User: What surface of the target does this antibody cover?

Reply: It covers a patch of strands and neighbouring loops on a HIT domain-containing protein from Cryobacterium. All structures and binding outcomes here are computed, not measured.

User: The target sequence is: MCHRVVTTLVVPKQHVKYLWDLHPDMAACLGVGLQRVARRLEDRLQPDGLTLFQSNRSAGWQTVFHAHFHLVPRSESDELVPSWTKRDGDYED
The starting Fv is: VH: DVQLQESGPSLVKPSQTLSLTCSVTGDTEDIFAYSWIRKFPGNRLEYMGYVLDSGDAYYNPSLKSRISITRDTSKNQYYLDLNSVTTEDTATYYCANVRFDYWGQGTLVTVSA VL: DIVLTQSPATLSVTPGNSVSLSCRASQSVGLMFHWYQQKSHESPRLLIKYVSLRESGIPSRFRGRGRGTRFRLSINSVETEDFGMYFCQQGRGAPTTFGGGTKLEIK

Structure prediction before any mutation:
Amino acid sequence: MCHRVVTTLVVPKQHVKYLWDLHPDMAACLGVGLQRVARRLEDRLQPDGLTLFQSNRSAGWQTVFHAHFHLVPRSESDELVPSWTKRDGDYED
Amino acid sequence: DVQLQESGPSLVKPSQTLSLTCSVTGDTEDIFAYSWIRKFPGNRLEYMGYVLDSGDAYYNPSLKSRISITRDTSKNQYYLDLNSVTTEDTATYYCANVRFDYWGQGTLVTVSA
Amino acid sequence: DIVLTQSPATLSVTPGNSVSLSCRASQSVGLMFHWYQQKSHESPRLLIKYVSLRESGIPSRFRGRGRGTRFRLSINSVETEDFGMYFCQQGRGAPTTFGGGTKLEIK
């Protein structure tokens, strides 16, 4: 396979730091892999949402300099602490 | 299943180099980087850096002039070298994968005259 | 560096009661926020990743939530096995950093 899957992470086997350094064939294969992992997460978890993200360089919030993709299942209750109704961010149970 | 085990000296004198080995066994197919983390007396954790499968490394800027993290893929071993140690480097040292879902048991290193 | 401030430093609780541990980041960390447990003489153990996603094998009494710079770990009906240290961690900014910890101890 063109990639590794570590629970919520998809990592290309090609050793590159940034998305734009991926060989086009690897990038295409990775796109199919991302779709398959997303389908598996949907089937197993039926999450309220799914966030897919990838970071490049420090200003883009990259901390590990090998390209990797996060697929994070989300629940509406994850961020529904009414902190926006309290100016100082105090969370209500 | 993956197991990590730190090894090396438990006592190092000031100004010397602290050298530790992380030995990795099990199915490492899903691991692309290994990290070193230390815990000081008083429970403060400090991320030290990582090394990728490719051999490229990242070091915490606070340690950059003193630290080296390397690997030997033929032995499945990962190494920490910390130069010019002082008593403030006394800590429990852990290796972990970069996602921190696998940790070694930790090894206490005391820096003392 | 992104500073993570945990409070309280120590939290005493009778088993069966519920607790909430706080972690505040000096700047927004998005989803790159995680919780660890460390019992005496053990290595850290990943509990919650990406703010709210429990690691495999973690009981549902552990719940993470938060947004932006403010995060909480709740433990419903604390069990005797839950006592120990709890650390938060951010992975948005290099270097990755940990909070100072909260010690959960028996009252």

Reply: H: and L: mark the antibody's heavy and light chains, and target residues have no prefix. Numbering is sequential along each chain. Each trial modifies the reference, the best design so far.

User: The first trial puts alanine in place of H:Ser54, which rests on His15, and arginine in place of H:Tyr58, which has no steady contact. Does binding improve or worsen?

Reply: It is predicted to improve, so both changes enter the reference. The alanine still rests on His15 and the arginine reaches Phe65, though the light chain loses contacts with Thr63. The new packing may help, but neither change is tested alone.

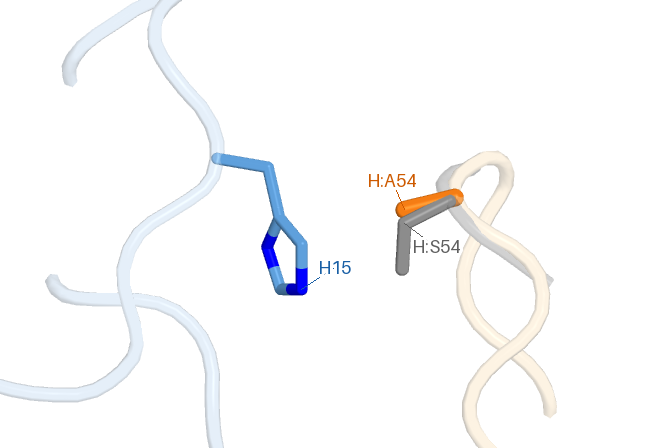
Alanine in place of H:Ser54 beside His15, with the old side chain gray, the new one orange and target residues blue. Here and below, any dashes link polar atoms that lie close in one sampled model; the text follows the consensus of the predictions, so the two can differ.

User: H:Phe32 packs against Val11, Val64 and His66, and L:Leu53 against Pro73. Does leucine in place of H:Phe32, with phenylalanine in place of L:Leu53, weaken or strengthen the association?

Reply: It weakens it greatly in the model. The leucine trades Val11 for His68, the phenylalanine adds Thr8 and Leu45, and H:Arg58 ends up near the like-charged Lys17. Leucine may fill the hydrophobic patch less well, though either change could be responsible.

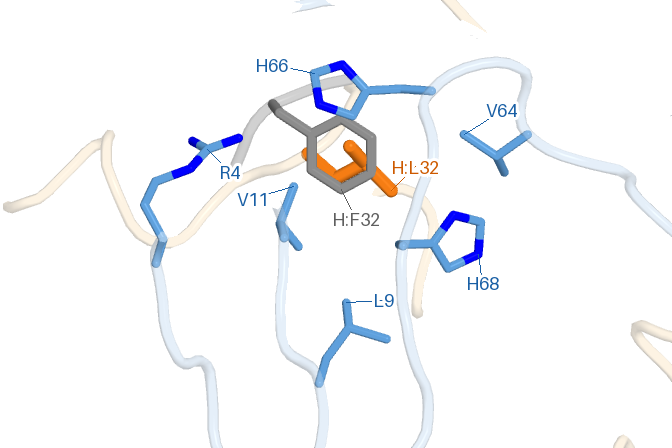
Leucine in place of H:Phe32, with Val11, Val64, His66 and His68.

User: Tighter or looser with lysine in place of both H:Asp56, which grazes Lys17, and L:Ala94, which grazes Thr63?

Reply: Much looser, by prediction. No reliable pose emerges, so the new contacts are unknown. Repulsion between H:Lys56 and Lys17 is one possibility.

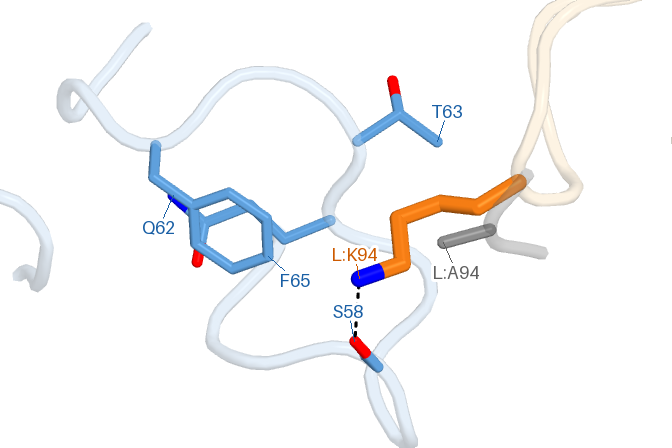
Lysine in place of L:Ala94, with Gln62, Thr63 and Phe65.

User: L:Tyr50 hydrogen-bonds to His70 and lies against it and Val72. Should I worry about histidine in place of L:Tyr50?

Reply: Yes, binding is predicted to worsen. Histidine keeps Val72 but loses His70, and L:Ser52 slips off Asp78. The shorter side chain probably cannot reach as far as the tyrosine hydroxyl.

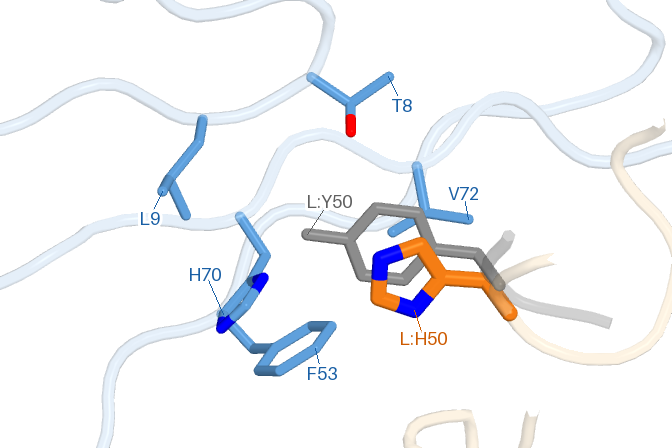
Histidine in place of L:Tyr50, with His70 and Val72.

User: L:Gly91 only brushes Thr63. How does aspartate in place of L:Gly91 stack up against the reference?

Reply: Ahead of it in predicted binding, and the change is carried forward. Aspartate hydrogen-bonds to Thr63, which likely explains the gain, since glycine has no side chain to offer.

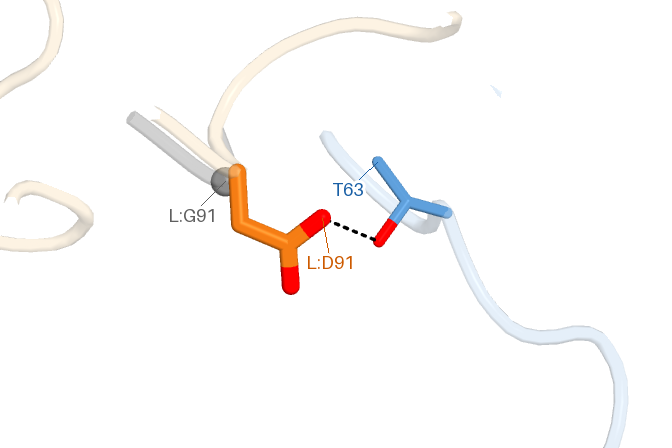
Aspartate in place of L:Gly91, beside Thr63.

User: L:Leu31 lightly touches Thr51, Phe53, Arg74 and Leu80, and L:Met32 packs against Phe53. Does phenylalanine in place of L:Leu31, with tyrosine in place of L:Met32, raise, lower or preserve binding?

Reply: It lowers computed binding sharply. Both rings meet Phe53. The phenylalanine also reaches Val81 and Pro82, while the tyrosine meets Trp61 and hydrogen-bonds to Ser55. However, L:Leu53 loses Pro73, so the added bulk may unseat the light chain.

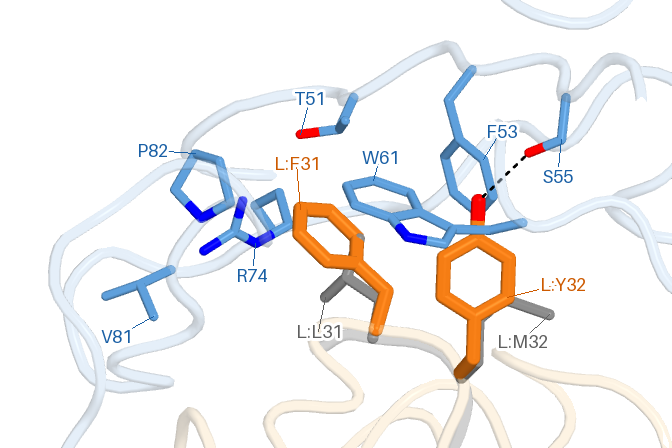
Phenylalanine in place of L:Leu31 and tyrosine in place of L:Met32, with Phe53, Ser55, Trp61, Val81 and Pro82.

User: Is binding better or worse with arginine in place of that same L:Leu31, plus serine in place of L:Gly93, which skims Thr63?

Reply: Far worse, the model says. Arginine lies against Phe53, Leu80 and Ser83, hydrogen-bonding to the last, and serine still skims Thr63. The pose moves, and H:Phe32 picks up His68. A long, charged side chain may suit this largely nonpolar spot poorly, though the serine could also matter.

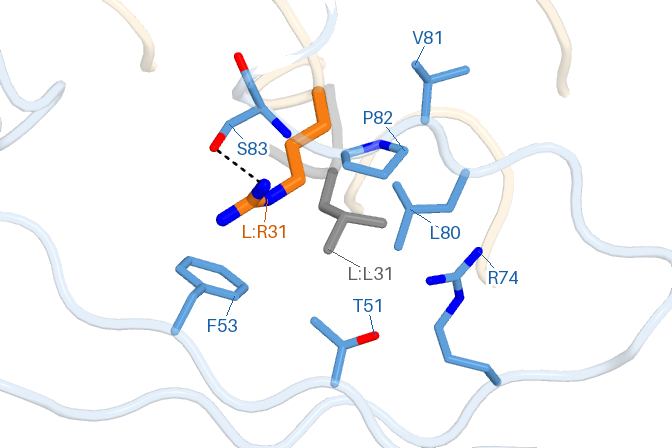
Arginine in place of L:Leu31, with Phe53, Leu80 and Ser83.

User: H:Asp30 grazes Arg4, Val5 and Val6, and L:Ser28 has no stable contact. Does valine in place of H:Asp30, with arginine in place of L:Ser28, weaken or strengthen the association?

Reply: It does neither in the prediction, so the reference stands. Valine just brushes Val6, and arginine reaches Ser83. Both positions seem peripheral.

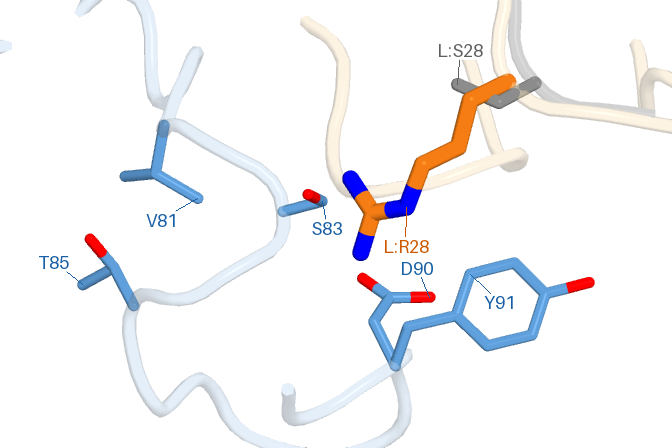
Arginine in place of L:Ser28, with Val81, Ser83 and Thr85.

User: Tighter or looser with only methionine in place of H:Asp30, at that same light contact?

Reply: Neither, really, as modelled, and the aspartate stays. Like valine, methionine only brushes Val6, suggesting little to gain from a hydrophobic side chain here.

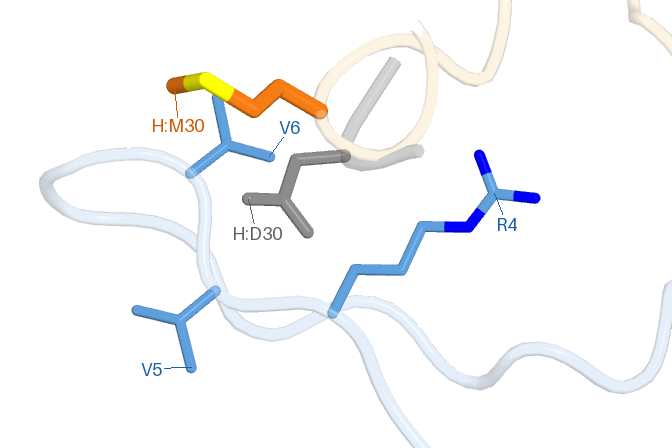
Methionine in place of H:Asp30, with Arg4, Val5 and Val6.

User: Could aspartate in place of both L:Ser28, which lacks a steady contact, and L:Tyr50, the partner of His70 and Val72, wreck binding?

Reply: Yes, predicted binding drops steeply. L:Asp28 finds no partner, and L:Asp50 keeps only Val72. As with histidine, losing His70 is a likely cause, perhaps compounded by placing a charge against valine.

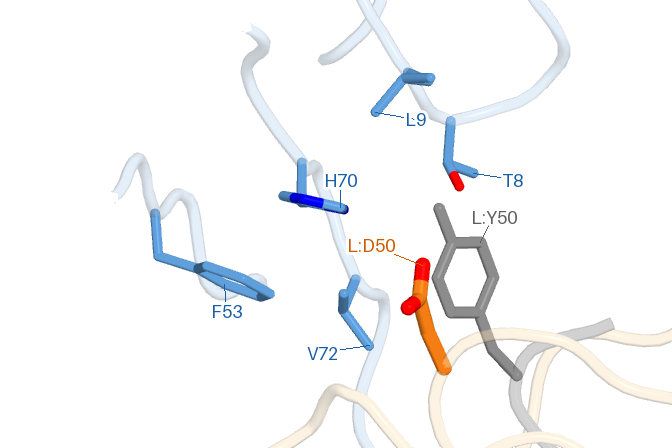
Aspartate in place of L:Tyr50, with His70 and Val72.

User: H:Asp101 has a faint contact with Val6, and L:Ser52 with Asp78. How does glutamate in place of H:Asp101, with alanine in place of L:Ser52, compare with the reference?

Reply: It comes out ahead in modelled binding, and both changes are kept. Glutamate hydrogen-bonds to Thr7, plausibly thanks to its extra length, and alanine settles against Asp78. Their separate contributions are unknown.

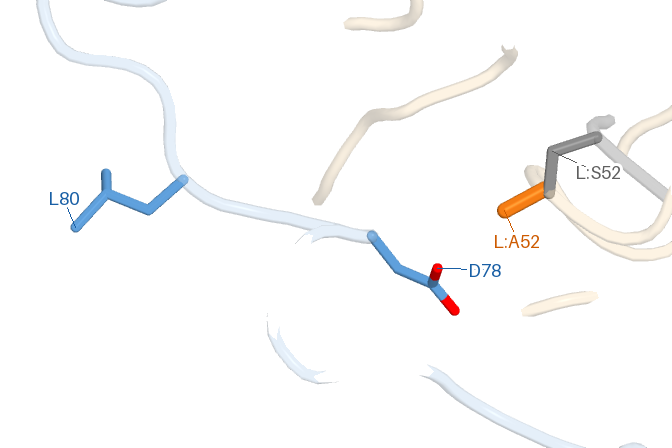
Alanine in place of L:Ser52, with Asp78 and Leu80.

User: H:Ile31 grazes Arg4, while H:Tyr50 packs against Val64 and hydrogen-bonds to the Phe65 backbone. Does asparagine in place of H:Ile31, with phenylalanine in place of H:Tyr50, raise, lower or preserve binding?

Reply: It lowers predicted binding greatly, leaving no dependable pose. Phenylalanine lacks the hydroxyl for that hydrogen bond, which may matter, but the asparagine could share the blame.

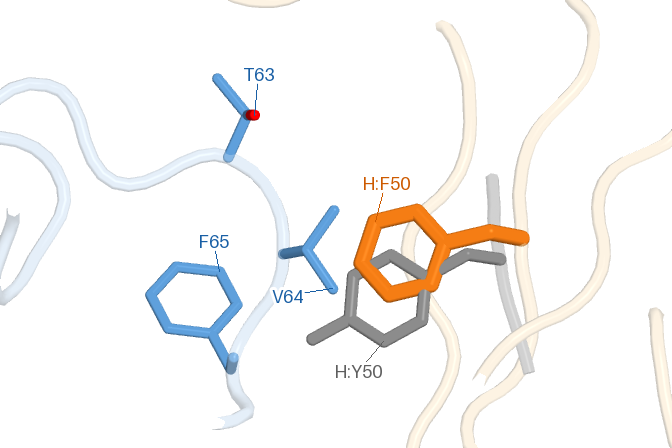
Phenylalanine in place of H:Tyr50, with Thr63, Val64 and Phe65.

User: H:Glu29 brushes Arg4 and Val6, and L:Arg92 lies against Trp61. Does isoleucine in place of H:Glu29, with methionine in place of L:Arg92, improve or worsen binding?

Reply: It worsens it greatly, by prediction. Isoleucine brushes Arg4, and methionine keeps Trp61 and adds Ser83. Light-chain packing appears at Leu80 and Thr63, but L:Arg63, L:Arg65 and L:Gly66 lose their hold on Ser77 and Asp78. Losing that framework grip may outweigh the gains.

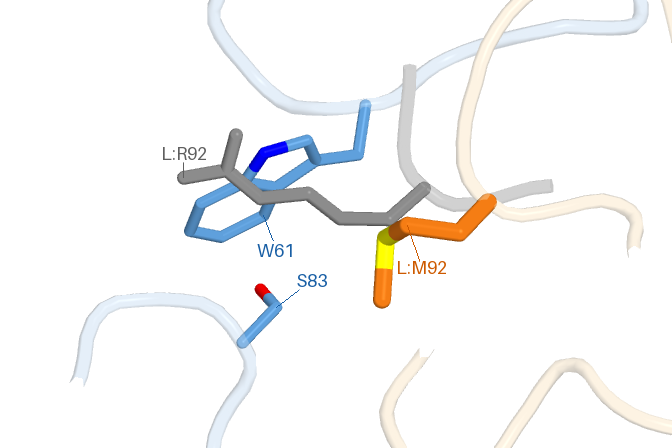
Methionine in place of L:Arg92, with Trp61 and Ser83.

User: L:Met32 packs against Phe53 and His70, and L:Gly93 skims Thr63. Is the association weaker or stronger with tryptophan in place of L:Met32 and asparagine in place of L:Gly93?

Reply: Much weaker in the model. Tryptophan keeps Phe53 but trades His70 for Trp61, while asparagine only grazes Trp61 and Thr63. The site may favor a flexible chain over a ring, or the loop may need its glycine. Earlier trials fit both readings.

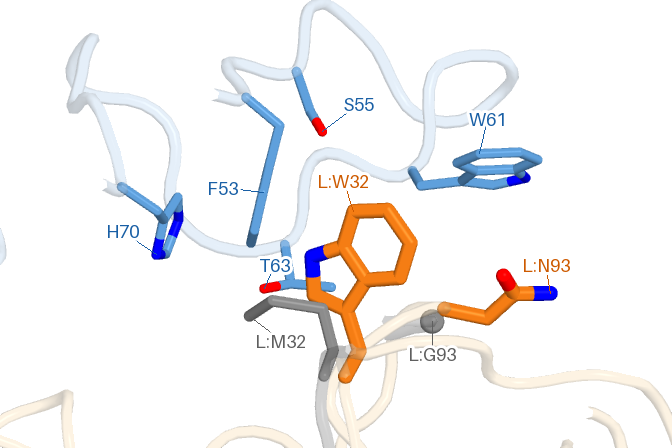
Tryptophan in place of L:Met32 and asparagine in place of L:Gly93, with Phe53, Trp61, Thr63 and His70.

User: H:Ile31 grazes Arg4, and H:Arg58 rests on Phe65 near Lys17. Tighter or looser with valine in place of H:Ile31 and histidine in place of H:Arg58?

Reply: Predicted binding is about level, so neither change is kept. Histidine retains Phe65 without the like-charge pairing, and H:Val31 and H:Glu29 form backbone hydrogen bonds to Arg4. The contacts do not explain why this brings no gain.

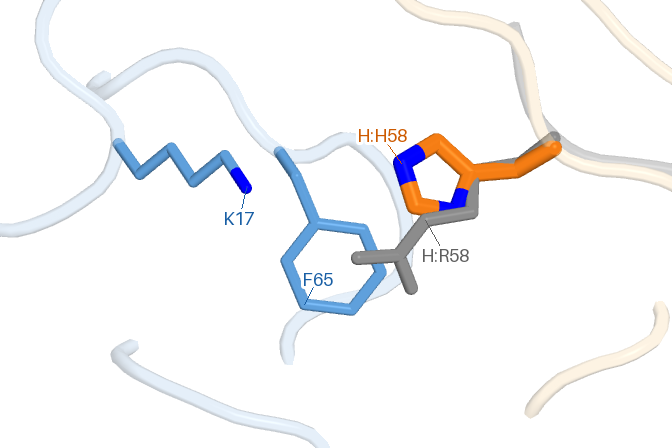
Histidine in place of H:Arg58, with Lys17 and Phe65.

User: Which design is best overall?

Reply: The one carrying H:Ala54, H:Arg58, H:Glu101, L:Ala52 and L:Asp91. Its predicted binding is far better than the starting design's, with moderate confidence in the interface.

Its sequence is: VH: DVQLQESGPSLVKPSQTLSLTCSVTGDTEDIFAYSWIRKFPGNRLEYMGYVLDAGDARYNPSLKSRISITRDTSKNQYYLDLNSVTTEDTATYYCANVRFEYWGQGTLVTVSA VL: DIVLTQSPATLSVTPGNSVSLSCRASQSVGLMFHWYQQKSHESPRLLIKYVALRESGIPSRFRGRGRGTRFRLSINSVETEDFGMYFCQQDRGAPTTFGGGTKLEIK

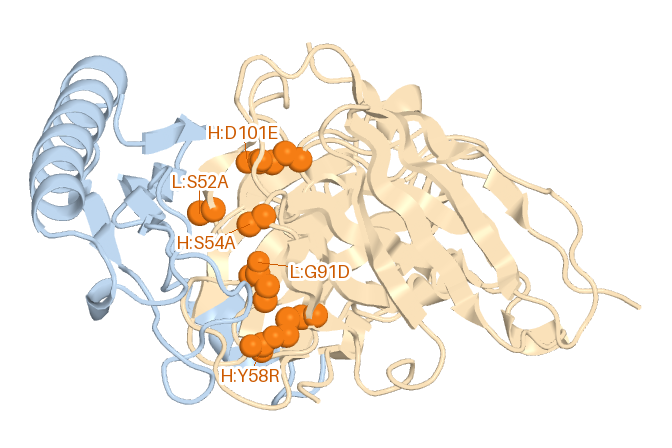
The final complex, with the target pale blue, the binder pale orange and the side chains that differ from the start as orange spheres.

User: So what does this target want from a binder?

Reply: The predictions favor tyrosine at L:50, hydrogen-bonding to His70 and covering Val72. They also favor keeping H:Phe32 against Val11, Val64 and His66, H:Tyr50 at the Phe65 backbone, and the nonaromatic hydrophobic L:Leu31 and L:Met32 against Phe53, though that evidence comes from paired changes.

Around this core, they favor acidic hydrogen-bond partners: glutamate at H:101 for Thr7 and aspartate at L:91 near Thr63, although the latter bond is not evident in the final model. Alanine suffices at H:54 and L:52, arginine or histidine at H:58 can cover Phe65, and H:30 tolerates substitution.

They disfavor shortening L:Tyr50 and, less certainly, putting rings at L:31 or L:32, adding lysine near Lys17, replacing L:Gly93, or loosening the framework's hold on Ser77 and Asp78.